# Reworking a minibinder against an Asp23/Gls24 family protein

The starting design is a 79-residue minibinder, modelled with one strand and one helix resting against an Asp23/Gls24 family envelope stress response protein from Bacillota.

Target sequence: MASSNKQDLSNKDTYQSVISSIACGVASQVEGVASVSYEVGYNGPAFTPSRKKRTSAITVTLMDDMATIDIAINVYYGYVIPQVVCDMQEQIKQAVESSTYYKVKAINVFVAGVVFND

Starting binder: PSAEEVIDEIAEKQIRDFENLGYEAKMIDKYLEDGKWIAILEAKKKGKPHIRLEIVFRRYSDGSEDVPFKFYTEEEEEQ

This is the structural model for those sequences.
């Protein structure tokens, strides 16, 4: 055993990155999701606080055995937005809970915009 | 159409889309804040988490429009 110093805080940071990667990869494969991003080409104020400059489109909050995932996406025009979001949430939950010890408490989805196929 | 008419049409479409997915959906609030119309919808389906959808509509003076949606779900031990 190379080290016996297992710190929960270090493990949580690692699992935040793992869960974020899973969510990003899964969301990118959902039909109707054009991108995982807060950016749409919108020039108004951001809906997120300025202190989120270092975070990407996905924020994972871990508390005990529970994960809360906040994710920003754009949806292709012509897709049913509630269907895309619900499908994505189910697929992310399944992937996270099958690949980690965490349970998913909530998946909050920000749809920043609609993308036209041109 | 006025900004209020646009958010009404957008919300009605989302309600119909939720209903086509088997949810009971309705608008529970609508208000104007800082030049933006905001509509809050609630969607419920047996055996599924409750969904709260916040729709924001803002029309800028140059004619551009912004329509972000925020879906909130509660994935707590609901079953």

The binder's fourth strand pairs with a target strand, its Phe69 and Phe71 making backbone hydrogen bonds to target Val111 and Val109. Both rings reach Ile81 on a target helix, while binder Pro68 and Lys70 lie against target Phe110. From the binder's first helix, Asp17, Phe18 and Leu21 gather around target Pro82.

All structures and effects on binding here come from computation rather than experiment. Each mutant is made from, and compared with, the baseline, meaning the best design so far.

## The paired strand and its surroundings

Together, I51A, F71I and E77D are predicted to diminish binding sharply. In the baseline, binder Phe71 sits among target Ile81, Pro82, Val85 and Val111, whereas binder Ile51, on the third strand, only grazes target Cys86, and the binder's loop residue Glu77 has no lasting contact. The mutant cannot be placed reliably on the target. Losing the ring is the likeliest cause, though the three replacements are not separated.

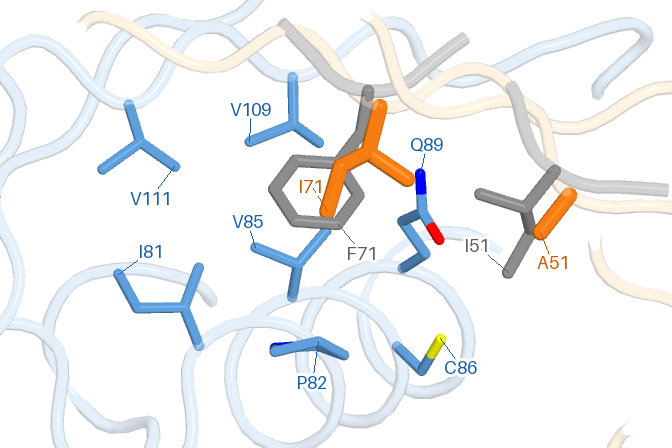
F71I and I51A near target Ile81, Pro82, Val85 and Cys86, with old side chains in gray, new ones in orange and target residues in blue. Throughout, dashed lines are the polar contacts of just the one model drawn; some don't hold up in repeat predictions, and the text doesn't count them.

E77S alone leaves predicted binding about the same. Neither glutamate nor serine holds onto the target from this loop, so the charge seems dispensable. The starting design remains the baseline.

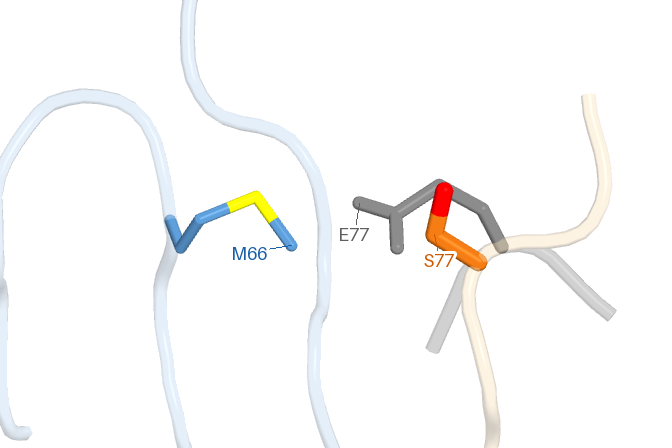
E77S, shown with target Met66.

Pairing D17E with F71L is predicted to diminish binding greatly. Binder Asp17 normally lies against target Val80 and Pro82, but this mutant has no dependable pose from which to read new contacts. Leucine is hydrophobic yet lacks phenylalanine's broad, flat face, which suggests that shape matters at binder position 71. The longer acid at 17 may share the blame.

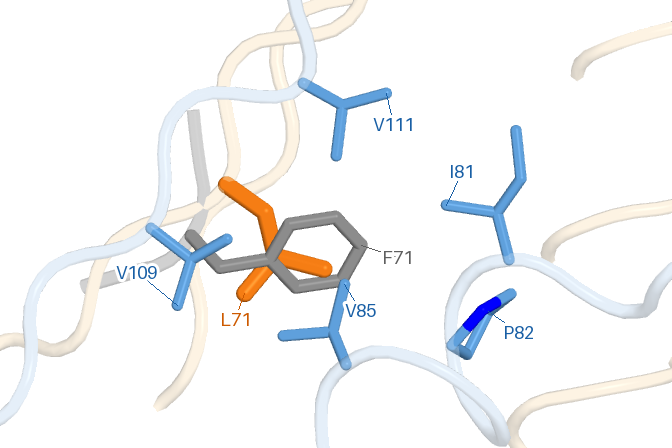
F71L among target Ile81, Pro82, Val85, Val109 and Val111.

K70L is predicted to boost binding and enters the baseline. Both side chains rest on target Phe110, but leucine offers that ring a branched, uncharged surface, probably a better partner than a flexible lysine. The gain comes even though binder Glu75 stops packing against target Lys105.

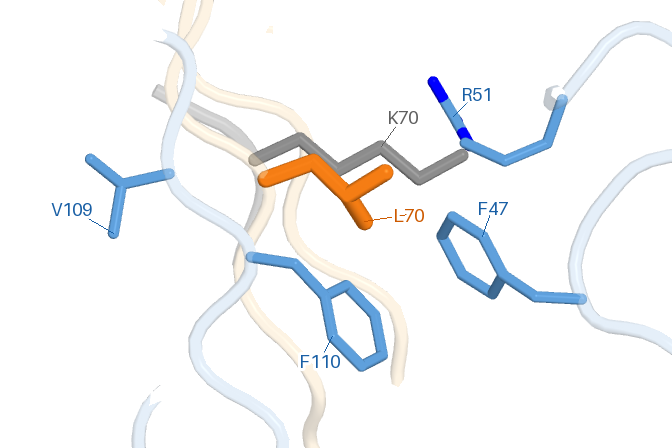
K70L with target Phe110, Phe47, Arg51 and Val109.

R58K, on the third strand, makes little difference to predicted binding and is not kept. Neither residue engages the target consistently. The binder shifts and its Lys48 forms a salt bridge with target Glu90, with no evident net benefit.

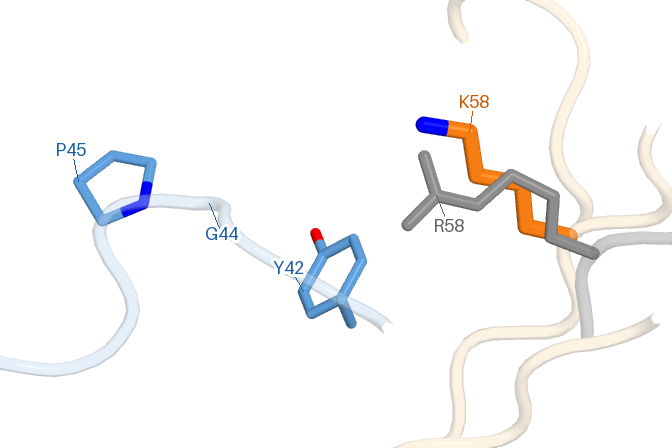
R58K, shown with target Tyr42, Gly44 and Pro45.

F69V with Y72Q is predicted to diminish binding severely. Binder Val69 retains the backbone hydrogen bond to target Val111 but gives up the ring's packing on target Ile81 and Val111. Binder Gln72 still meets target Asn108, as the tyrosine does, although binder Thr73 loses a backbone hydrogen bond to that residue. A new contact between binder Gln14 and target Pro82 does not compensate. One reasonable reading is that strand pairing needs side-chain packing to support it.

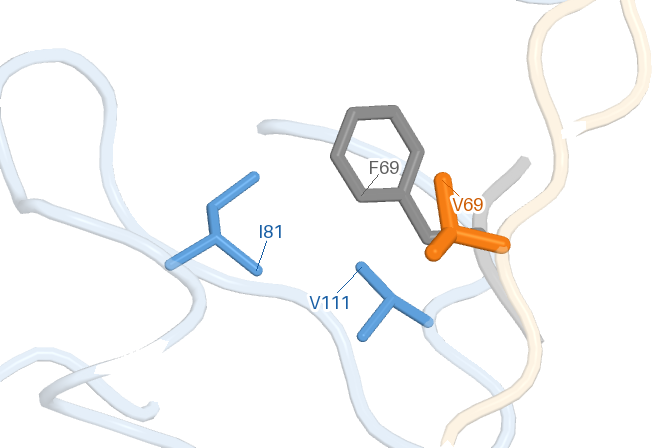
F69V beside target Ile81 and Val111.

## Where helix and strand meet the target

Q14L, in the binder's first helix, is predicted to diminish binding by a wide margin. The glutamine only brushes target Ile81 and Pro82, while leucine settles onto Pro82. Binder Lys48 also gains the salt bridge to target Glu90, and binder Glu75 returns to target Lys105. These contacts do not explain the loss.

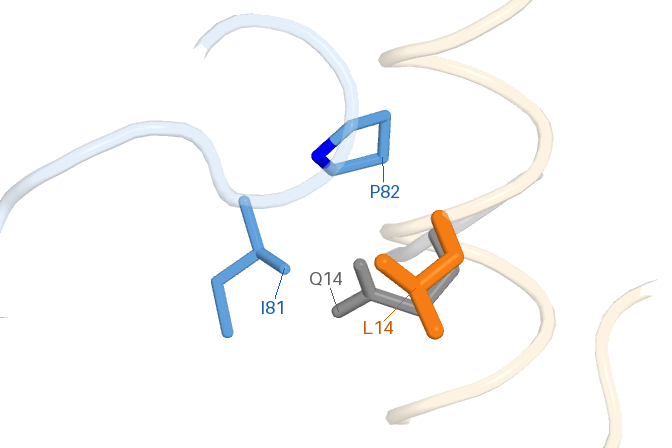
Q14L next to target Ile81 and Pro82.

The combination of F69Y and Y72R is predicted to boost binding, and both replacements are carried forward. Binder Tyr69 preserves the packing on target Ile81 and Val111 as well as the backbone bond, consistent with a preference for a ring here. Binder Arg72 touches target Asn108 more lightly than the tyrosine it replaces. The pose also shifts, and binder Glu75 regains target Lys105, so the benefit cannot be pinned on one replacement or contact.

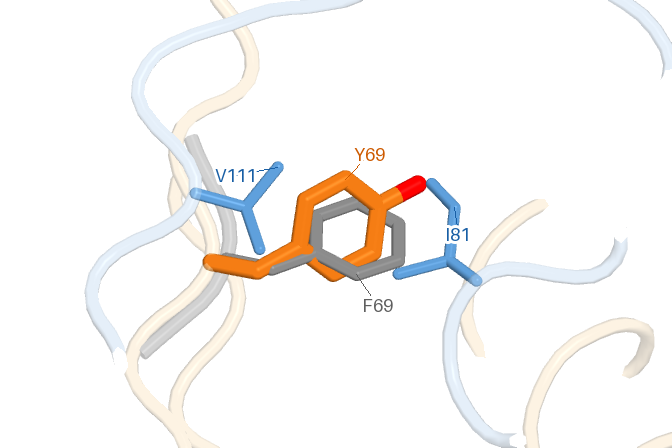
F69Y beside target Ile81 and Val111.

With F71Y, predicted binding is essentially unchanged, and the baseline keeps phenylalanine. Tyrosine maintains the backbone bond to target Val109 and the packing on target Ile81, Val85 and Val111, but loses Pro82. Binder Glu75 also leaves target Lys105. The site appears to accept another aromatic ring without profiting from the hydroxyl.

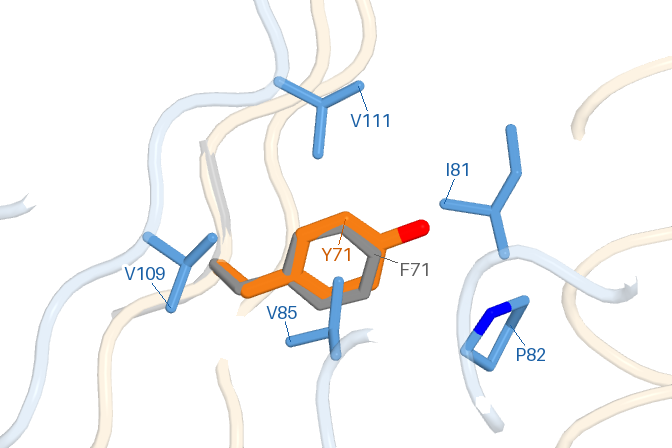
F71Y among target Ile81, Pro82, Val85, Val109 and Val111.

Y69V plus F71V is predicted to diminish binding drastically. Both rings that cover target Ile81 and Val111 are gone, and no trustworthy bound arrangement emerges. Valine generally suits a strand, but it is probably too short to reach across to the target helix from these positions.

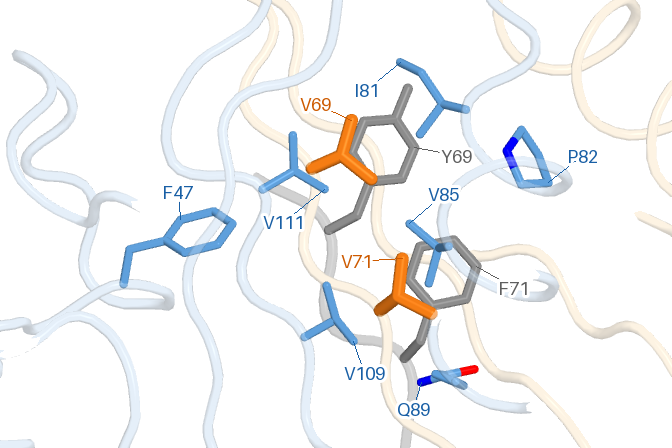
Y69V and F71V with target Ile81, Pro82, Val85, Val109 and Val111.

P68S is predicted to boost binding and joins the baseline. Serine lies against target Phe110 just as proline does, so the contacts offer no clear explanation. Proline restricts the backbone and lacks an amide hydrogen, and replacing it may let the fourth strand adopt a more comfortable geometry.

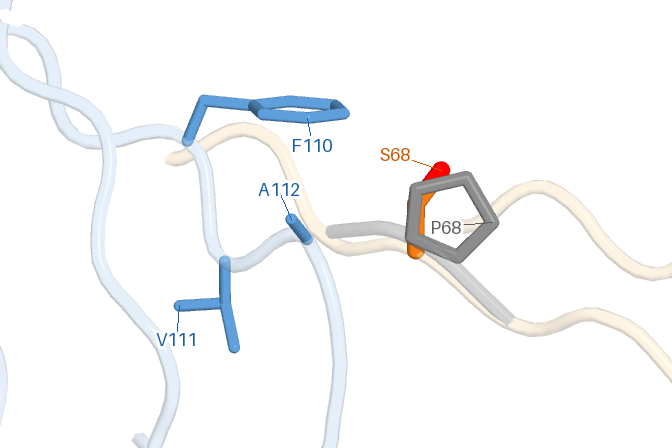
P68S alongside target Phe110, Val111 and Ala112.

## Along the target helix

F18R is predicted to diminish binding heavily. Binder Phe18 covers target Pro82 in the baseline, and with arginine there the binder has no convincing placement. Aromatic faces pack well on proline rings, and a long, charged side chain is presumably a poor substitute at this nonpolar spot.

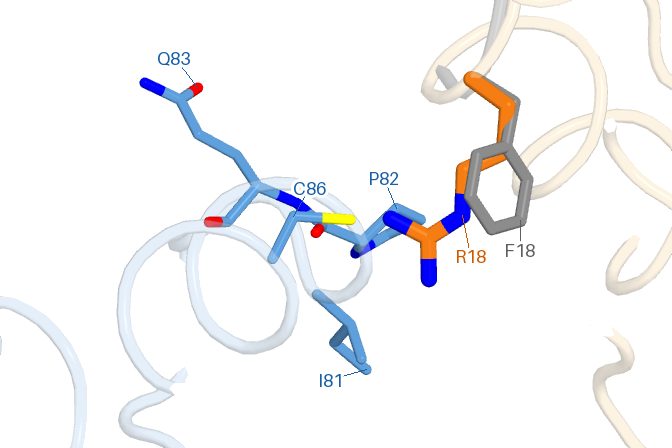
F18R, overlaid on the baseline pose, with target Ile81, Pro82, Gln83 and Cys86.

Predicted binding holds steady with N20G, which is not adopted. This position in the first helix makes no persistent target contact with either residue. Glycine often destabilizes helices, but no clear cost shows up at the modelled interface.

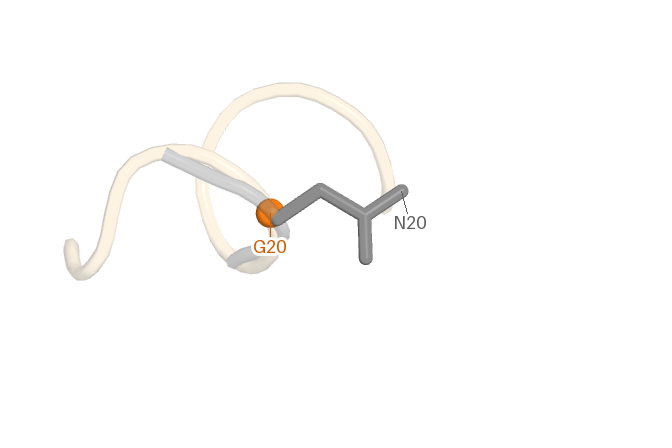
N20G, with no target residue near enough to draw.

The mutant carrying L21E, I51L and E75R is predicted to diminish binding substantially. Binder Leu21 touches target Pro82 and Gln83, whereas glutamate keeps only Gln83. Binder Leu51 skims target Cys86 and now Gln89, and binder Arg75 has only a glancing contact with target Lys105. Lost nonpolar cover on the proline and a positive charge placed near the lysine are both plausible costs, but their shares are unknown.

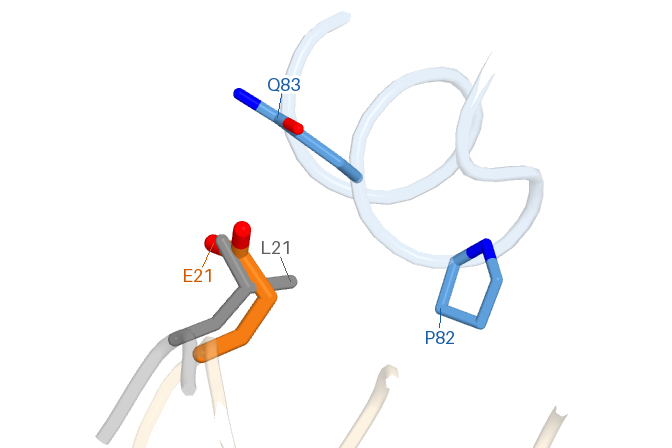
L21E next to target Pro82 and Gln83.

F18S is predicted to diminish binding, though less than arginine at the same position. The small serine hardly reaches target Pro82, and a new contact between binder Ser68 and target Ala112 does not make up for it. Both single replacements thus point to the value of a large nonpolar surface at binder position 18.

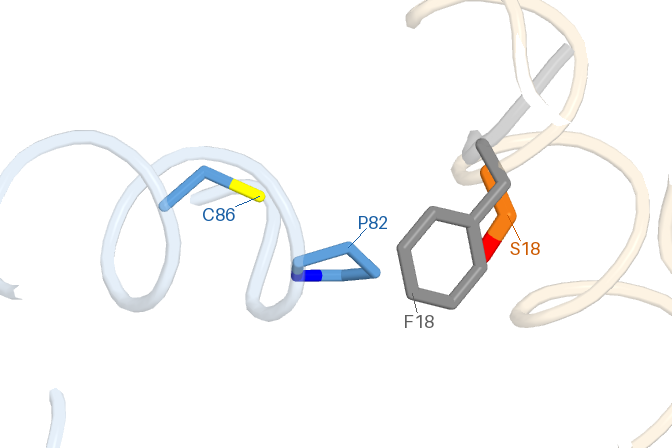
F18S with target Pro82 and Cys86.

I55V, Y60F and T73Q together are predicted to boost binding, and all three are kept. Binder positions 55 and 60, on the third strand, have no stable target contact before or after. Binder Thr73 touches target Ala106, hydrogen-bonds to the backbone of target Ile107 and makes a backbone hydrogen bond with target Asn108. Glutamine keeps all of these, adds packing on target Ile107 and Gln89, and hydrogen-bonds to Gln89. Its longer reach, linking the target's strand and helix, is an attractive explanation, but indirect help from the other two replacements cannot be excluded.

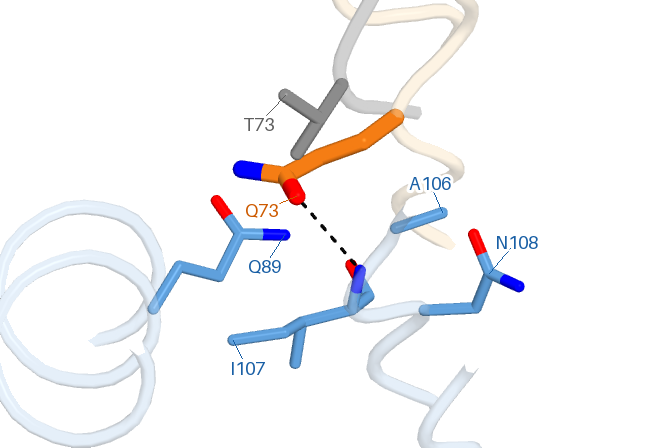
T73Q with target Gln89, Ala106, Ile107 and Asn108.

## The interface as a whole

That mutant is the best design overall. It carries I55V, Y60F, P68S, F69Y, K70L, Y72R and T73Q, has a confidently modelled interface, and is predicted to bind far better than the starting design.

Final binder: PSAEEVIDEIAEKQIRDFENLGYEAKMIDKYLEDGKWIAILEAKKKGKPHIRLEVVFRRFSDGSEDVSYLFRQEEEEEQ

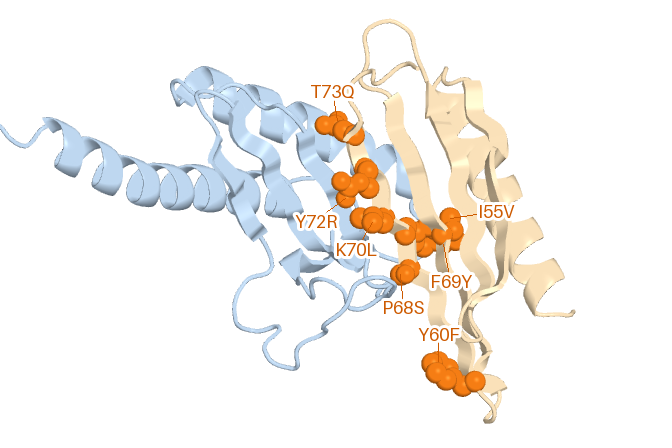
The final complex, with the target in pale blue, the binder in pale orange and side chains that differ from the start as orange spheres.

The predictions favor a binder strand that pairs with target Val109 and Val111 and carries aromatic rings at binder positions 69 and 71, covering the nonpolar patch around target Ile81. Either phenylalanine or tyrosine is accommodated at both. Facing target Phe110, they prefer leucine to lysine at binder position 70 and serine to proline at 68. Glutamine at binder position 73, reaching target Gln89, also looks useful, although the evidence comes from a combined mutant.

On the binder helix, the predictions favor keeping Phe18, and probably Leu21, against target Pro82, along with glutamine rather than leucine at position 14. Binder positions 20, 58 and 77 tolerate the single replacements tried. The main things they argue against are small or charged residues over the target's proline and aliphatic substitutes for the rings at binder positions 69 and 71.